Client: This site mixes exposed hydrocarbon with charged side chains and a polar loop. How does a binder cover the greasy parts while satisfying the polar ones?

Consultant: It has to match them patch by patch. The target is a type II toxin-antitoxin system VapC family toxin from an Acidobacteriota bacterium. All structures and outcomes here are computed predictions, not laboratory measurements.

Client: The target sequence is: MSKPTSVLDSSAILAVLNAENGATNVEPLLSRSIVSSVNVAEVLTKLVERNISLKNALENFLKLGLKIVEFDVNQAAKVAELRPVTKHLGLSLGDRSCLSLAISENITAVTADKIWSSLNLCKVKVIR

The starting nanobody, numbered sequentially and not by an antibody scheme, is: QVQLQESGGGLVQPGGSLRLSCAASGRTSRIRAMSWFRQAPGKEREFVAVARWFGGLLFYADSVQGRFTVSRDDAKNTVYLQMNSLKPEDTAVYYCAIKIPGQGGEFEEYWGQGTQVTVSA

Folding the sequences together gives this model.
Amino acid sequence: MSKPTSVLDSSAILAVLNAENGATNVEPLLSRSIVSSVNVAEVLTKLVERNISLKNALENFLKLGLKIVEFDVNQAAKVAELRPVTKHLGLSLGDRSCLSLAISENITAVTADKIWSSLNLCKVKVIR
Amino acid sequence: QVQLQESGGGLVQPGGSLRLSCAASGRTSRIRAMSWFRQAPGKEREFVAVARWFGGLLFYADSVQGRFTVSRDDAKNTVYLQMNSLKPEDTAVYYCAIKIPGQGGEFEEYWGQGTQVTVSA
């Protein structure tokens, strides 16, 4: 994969998997996108909650062709560092995992959550 | 604008098979997803399977995984649900639904009228 241009939040990935509004804005990005393994866990959890078997959920996730970035202790520290500047927006661990990766790679964070547009931490694309 | 017609339902014994069809007509170019849902008497409508045109994605409810298979014929704008090893708990009205792109990244969703599947001795 050439240098990635985007990090996808769980909501952007779910929009593609579920054919939600905004999916067509994410689909062309997939071949140059990365995702934190924390967000992968969130996506698979949502699919399992909808009574899709884990095997089927994972198979379909992998067809998206995203590069998965494993979550390590260095990333954990960066996620914690984001808490003070994101506290007022109530961003989850998964949200901060996506954002910390986008900041570290100096690339766009892609989300369905409009509240991210108020951040000055990195470039944000809101898909709907 | 878009009409969906399910067919292939009927009465079958436990362990039997049926193949449901969902044929789309009207403005059907650029179908992006086709789904099957079912509703048993007194229960909420539940997801059965979906085929996404993007990426060749095929999702199945855990209760039907390994027994049901979705396939499609793009030339006929038709999706099939092959139902094998049928159980009495599969008894329901089966509905198909499609999504076609609209404006601004939105999808338009259309639903069929349903076809009855009954599994009993």

The first candidate changes binder Gly55 to Lys in CDR2 and Glu106 to Lys in CDR3. Gly55 grazes target Lys63, and Glu106 rests against target Asn21. Is it predicted to bind worse than the start?

Consultant: No, better, so both mutations stay. Lys55 reaches target Leu64, while Lys106 still meets Asn21. Added packing or a more positive charge may help, but the credit cannot be divided.

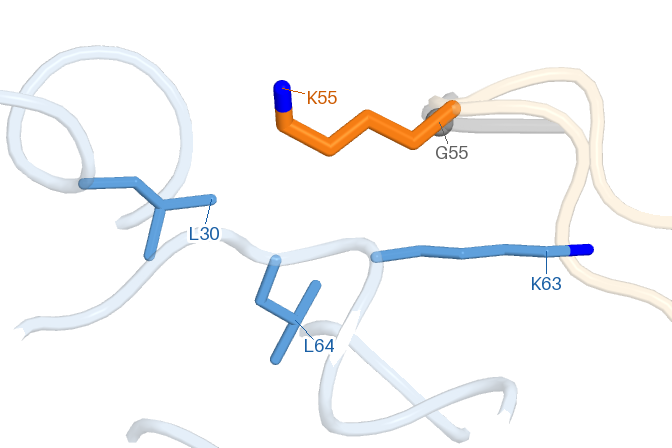
Gly55 to Lys near target Leu30, Lys63 and Leu64, with the old side chain gray, the new one orange and target residues blue. The close-ups each come from a single predicted structure, whose polar contacts are dashed; the description keeps to bonds found in a majority of the models.

Client: Take Lys55 to Glu with Phe59 to Val, both in CDR2. Lys55 touches target Leu64, and Phe59 covers Leu17, Leu47, Ile52 and Asn60. Would predicted binding be better or worse?

Consultant: Far worse than the best design so far. No reliable pose emerges. Valine may be too short for that hydrophobic patch, though the charge reversal could also matter.

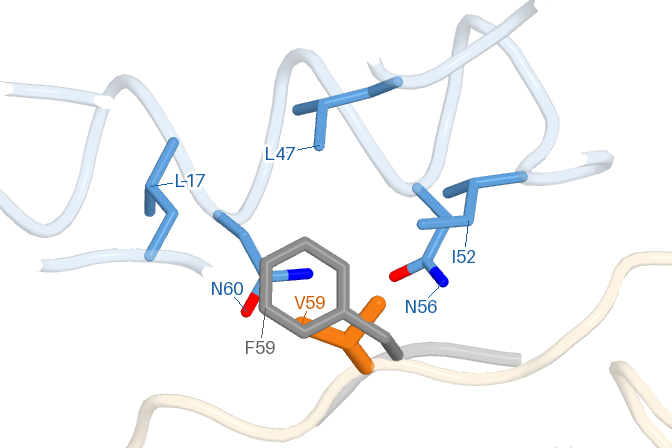
Phe59 to Val, with target Leu17, Leu47, Ile52, Asn56 and Asn60.

Client: Consider Arg52 to Trp in CDR2 with Phe107 to Lys in CDR3. Arg52 hydrogen-bonds to target Val16's backbone, touches Ala19 and forms a salt bridge with Glu27. Phe107 lies along target Ala19, Glu20 and Asn21. Is the prediction better, worse or the same?

Consultant: Much worse. Trp52 keeps the hydrogen bond, but Lys107 finds no lasting contact, and binder Lys99 and Lys106 lose their holds on target Asn18 and Asn21. CDR3 seems to loosen, although either mutation could be responsible.

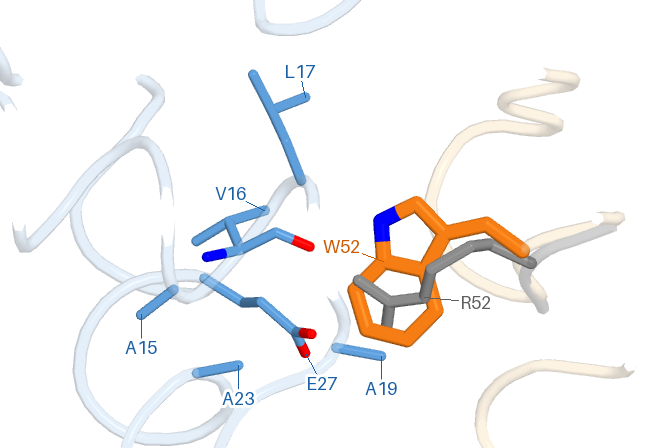
Arg52 to Trp near target Val16, Leu17, Ala19 and Glu27.

Client: Could Arg52 to Leu alone, replacing that same salt-bridging residue, boost predicted affinity?

Consultant: Yes, it likely does, and it is carried forward. Leu52 packs against target Leu17. Arginine's polar bonds go, as do binder Gly56's bond to Lys63 and Leu57's contact with Leu17. A compact hydrophobic group probably suits this spot, since burying a charge means stripping away its water.

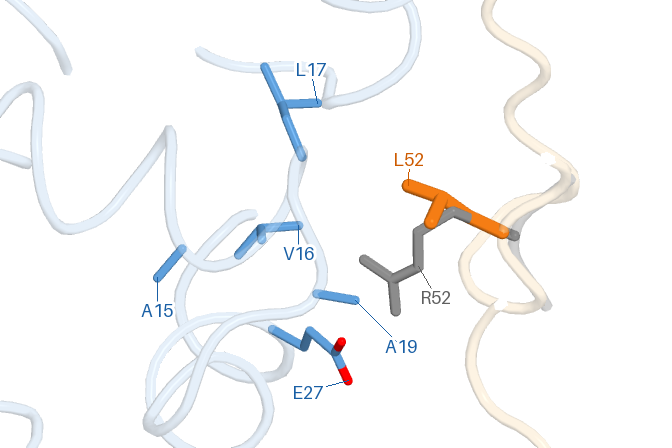
Arg52 to Leu near target Val16, Leu17, Ala19 and Glu27.

Client: Characterise the predicted outcome of Lys99 to His with Lys106 to Gln in CDR3. Lys99 hydrogen-bonds to the backbone of target Asn18 and Ala19, and Lys106 touches Asn21.

Consultant: Impaired binding. His99 keeps only the Ala19 bond, while Gln106 hydrogen-bonds to Asn21. Lysine's reach may matter at 99, but both mutations also remove positive charge.

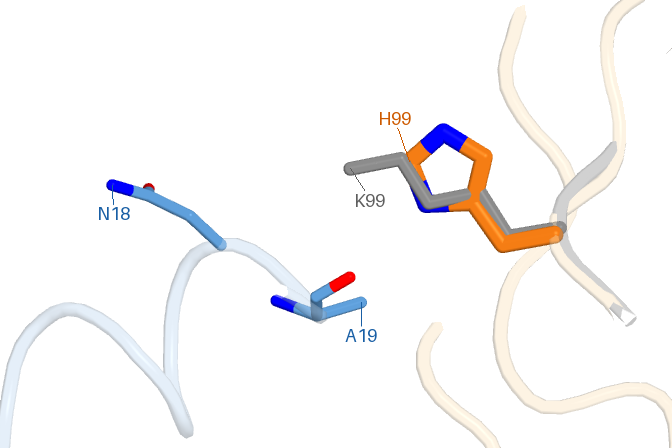
Lys99 to His beside target Asn18 and Ala19.

Client: Thr28, in CDR1, has no regular target contact, and Lys106 leans on Asn21. With Thr28 to Val and Lys106 to Arg, would the modelled complex be more or less stable?

Consultant: About equally stable, so neither is kept. Val28 makes no steady contact either, and Arg106 meets Asn21 as lysine does, suggesting that either long, positive side chain serves.

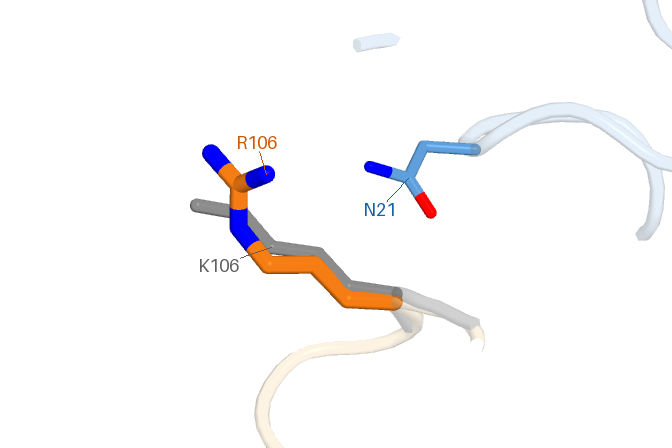
Lys106 to Arg beside target Asn21.

Client: Binder Phe59 now sits on target Leu17, Ile52 and Asn60. Is a Phe59 to Pro candidate predicted to bind worse than the best design so far?

Consultant: Yes, far worse. The pose shifts, Pro59 meets target Arg50, and binder Phe47 and Leu52 leave target Ile52 and Leu17. Proline probably cannot fill the patch, and it may distort a stretch where binder Leu58 and Tyr60 make backbone hydrogen bonds.

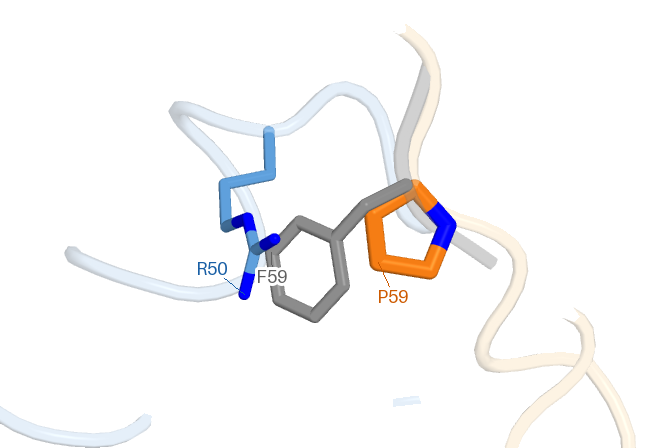
Phe59 to Pro near target Arg50, with the earlier binder overlaid on this candidate's pose.

Client: Leu57, in CDR2, touches target Asn60 and Lys63. Phe107 covers Ala19, Glu20 and Ala23, and its backbone bonds to Asn21. Would predicted binding be better or worse after Leu57 to Tyr with Phe107 to Tyr?

Consultant: Worse. Tyr57 reaches Leu17 and hydrogen-bonds to the backbone of Lys63 and Leu64, but leaves Asn60, and binder Lys55 loses Leu64. Tyr107 loses Ala23. New hydrogen bonds evidently don't guarantee a gain.

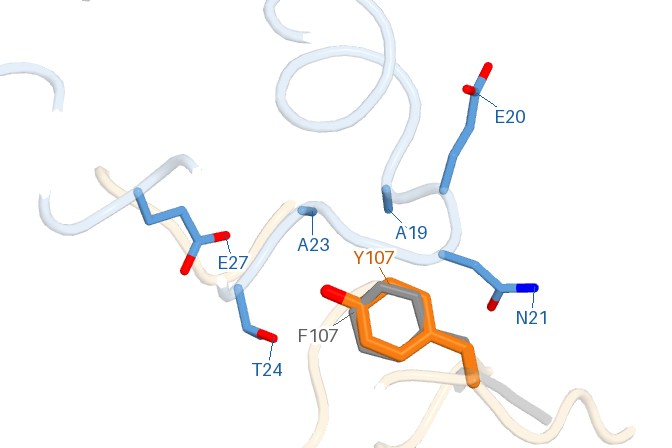
Phe107 to Tyr along target Ala19, Glu20, Asn21 and Ala23.

Client: With only Phe107 to Tyr, on that same target loop, is the prediction better, worse or the same?

Consultant: The same, so Phe107 stays. Tyr107 again loses Ala23 but holds Ala19, Glu20 and Asn21. That points to Tyr57 as the previous candidate's problem, perhaps because its ring crowds its neighbours.

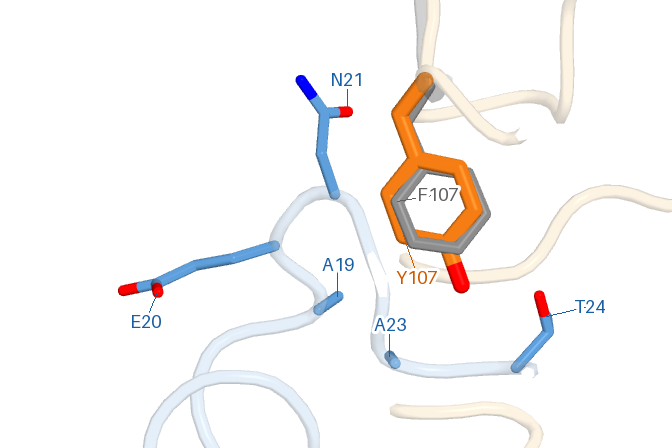
Phe107 to Tyr as a single mutation, with target Ala19, Glu20, Asn21, Ala23 and Thr24.

Client: Neither Trp53 in CDR2 nor Pro101 in CDR3 steadily touches the target. Could Trp53 to Lys with Pro101 to Ala boost predicted affinity?

Consultant: Yes, it likely does, and both are kept. Neither new residue makes steady contact, though binder Phe54 gains target Leu64. The loops may settle differently, but the contacts don't really explain the gain.

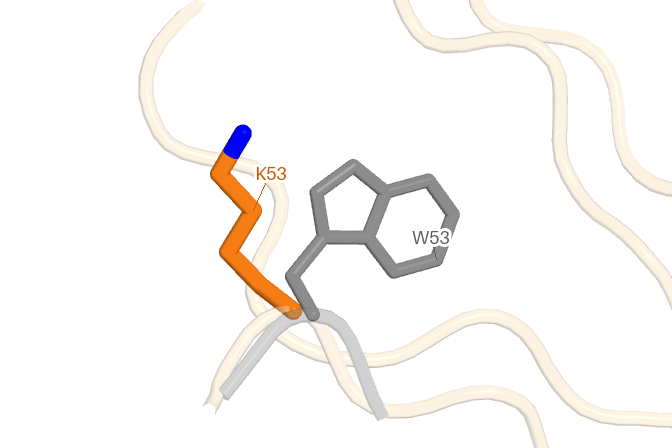
Trp53 to Lys, with no target residue close enough to be drawn.

Client: Characterise the predicted outcome of Phe54 to His with Lys99 to Gln. Phe54, in CDR2, covers target Val16, Glu27, Leu30 and Leu64, while Lys99 bonds to Asn18 and Ala19.

Consultant: Impaired binding. His54 loses Leu64, and Gln99 merely brushes Ala19, although binder Lys55 gains a bond to Lys63's backbone. The lost bonds at 99 are a plausible cause, as is a polar ring on a greasy patch.

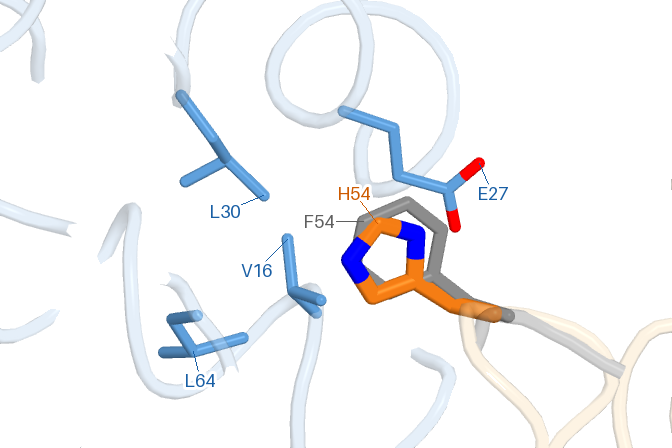
Phe54 to His among target Val16, Glu27, Leu30 and Leu64.

Client: Arg32, in CDR1, forms a salt bridge with target Glu27. Would Arg32 to Lys make the modelled complex more or less stable?

Consultant: About equally stable, and Arg32 stays. Lys32 only skims Thr24 and Glu27, and binder Phe107 loses Ala23. The salt bridge seems to add little, at least while a positive charge remains nearby.

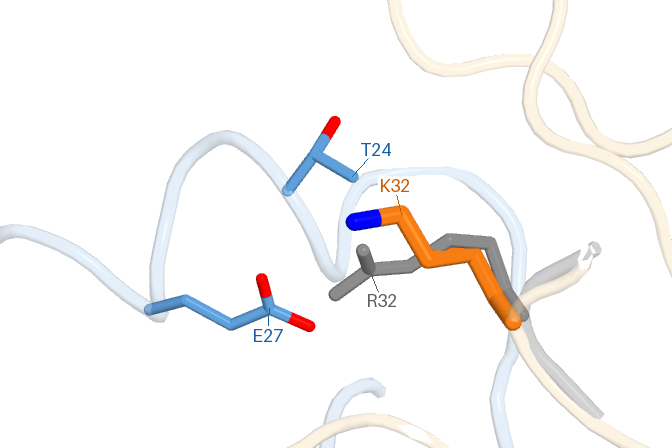
Arg32 to Lys near target Thr24 and Glu27.

Client: Back at the Val16, Glu27, Leu30 and Leu64 patch, is a Phe54 to Tyr candidate predicted to bind worse than the best design so far?

Consultant: No, it is equivalent, and isn't adopted. Tyr54 covers the same residues, and binder Lys55 bonds to Lys63's backbone. The hydroxyl appears to be tolerated without helping.

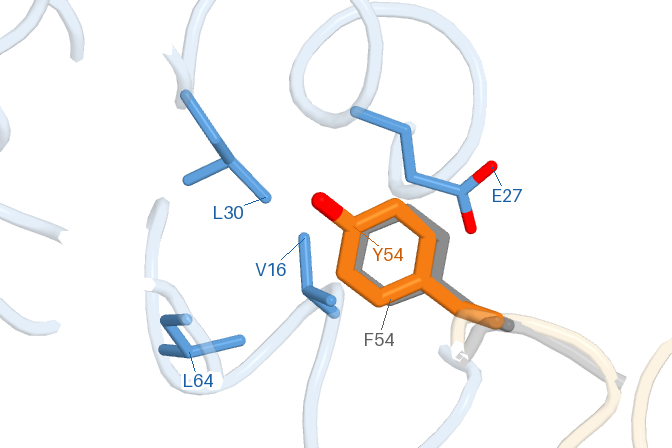
Phe54 to Tyr among target Val16, Glu27, Leu30 and Leu64.

Client: In CDR3, Gly105 bonds backbone to backbone with target Gly22, and Phe107 now spans Ala19, Glu20, Ala23 and Thr24. Would predicted binding be better or worse after Gly105 to Phe with Phe107 to Leu?

Consultant: Neither, so both are dropped. Phe105 adds contact with target Asn21 and Arg128, while Leu107 gives up Ala23 and Thr24. These may offset each other, or the retained backbone bonds to Gly22 and Asn21 may matter more.

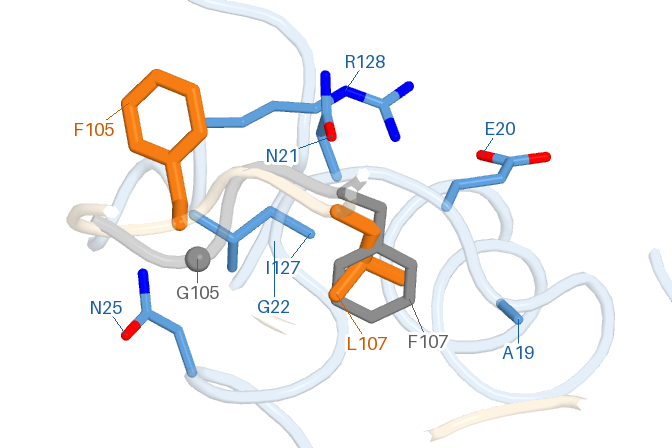
Phe107 to Leu and Gly105 to Phe, with target Ala19, Glu20, Asn21, Gly22 and Arg128.

Client: Take Phe54 to Ile with Phe59 to Leu. Phe54 covers target Val16, Glu27, Leu30 and Leu64, and Phe59 covers Leu17, Ile52 and Asn60. Is the prediction better, worse or the same?

Consultant: The same, so the phenylalanines remain. Ile54 keeps Glu27 and Leu30, and Leu59 keeps only Asn60. The thinner contacts don't explain the level result, but sizeable aliphatic groups apparently suffice.

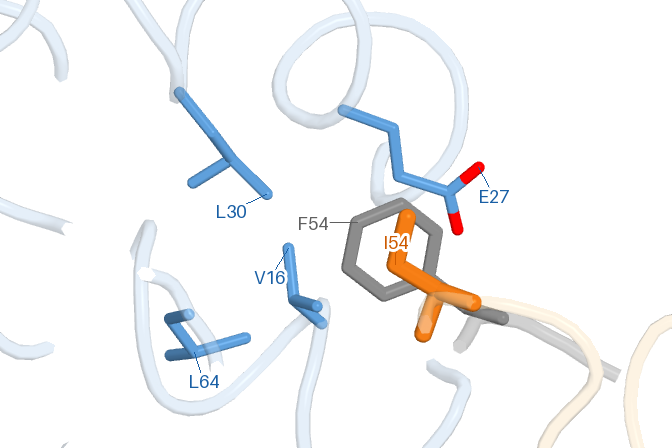
Phe54 to Ile among target Val16, Glu27, Leu30 and Leu64.

Client: Which design is best overall?

Consultant: The one carrying Arg52 to Leu, Trp53 to Lys, Gly55 to Lys, Pro101 to Ala and Glu106 to Lys. It is predicted to bind far better than the start, with a confidently modelled interface.

Its sequence is: QVQLQESGGGLVQPGGSLRLSCAASGRTSRIRAMSWFRQAPGKEREFVAVALKFKGLLFYADSVQGRFTVSRDDAKNTVYLQMNSLKPEDTAVYYCAIKIAGQGGKFEEYWGQGTQVTVSA

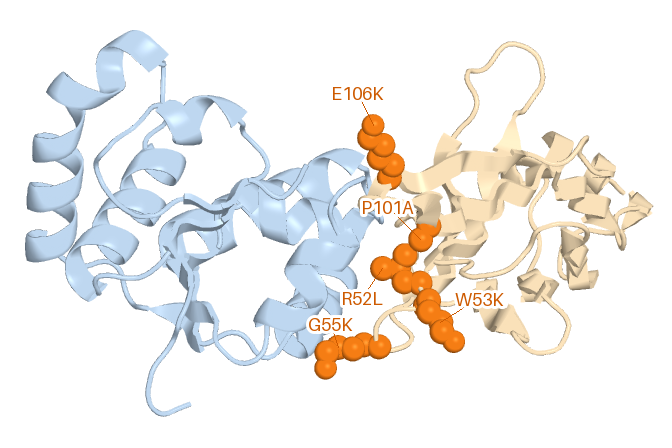
The final complex, with the target pale blue, the binder pale orange and side chains that differ from the start as orange spheres.

Client: So what does this target want from a binder?

Consultant: The predictions favor a hydrophobic CDR2 face: leucine at 52 against target Leu17, Phe, Tyr or Ile at 54 near Leu30, leucine at 57, and Phe or Leu at 59. Backbone bonds from binder Leu58, Tyr60 and Asp62 border that face.

On the target's Asn18 to Gly22 stretch, they favor lysine at binder 99, backbone bonds from 105 and 107, a sizeable hydrophobic group at 107, and Lys or Arg at 106. Lys53, Lys55 and Ala101 are favored too, though each arrives paired with another mutation.

They argue most directly against proline at 59, and by inference against tyrosine at 57. Valine at 59, glutamate at 55, tryptophan at 52, lysine at 107 and replacements for Lys99 are suspect, but appear only in pairs.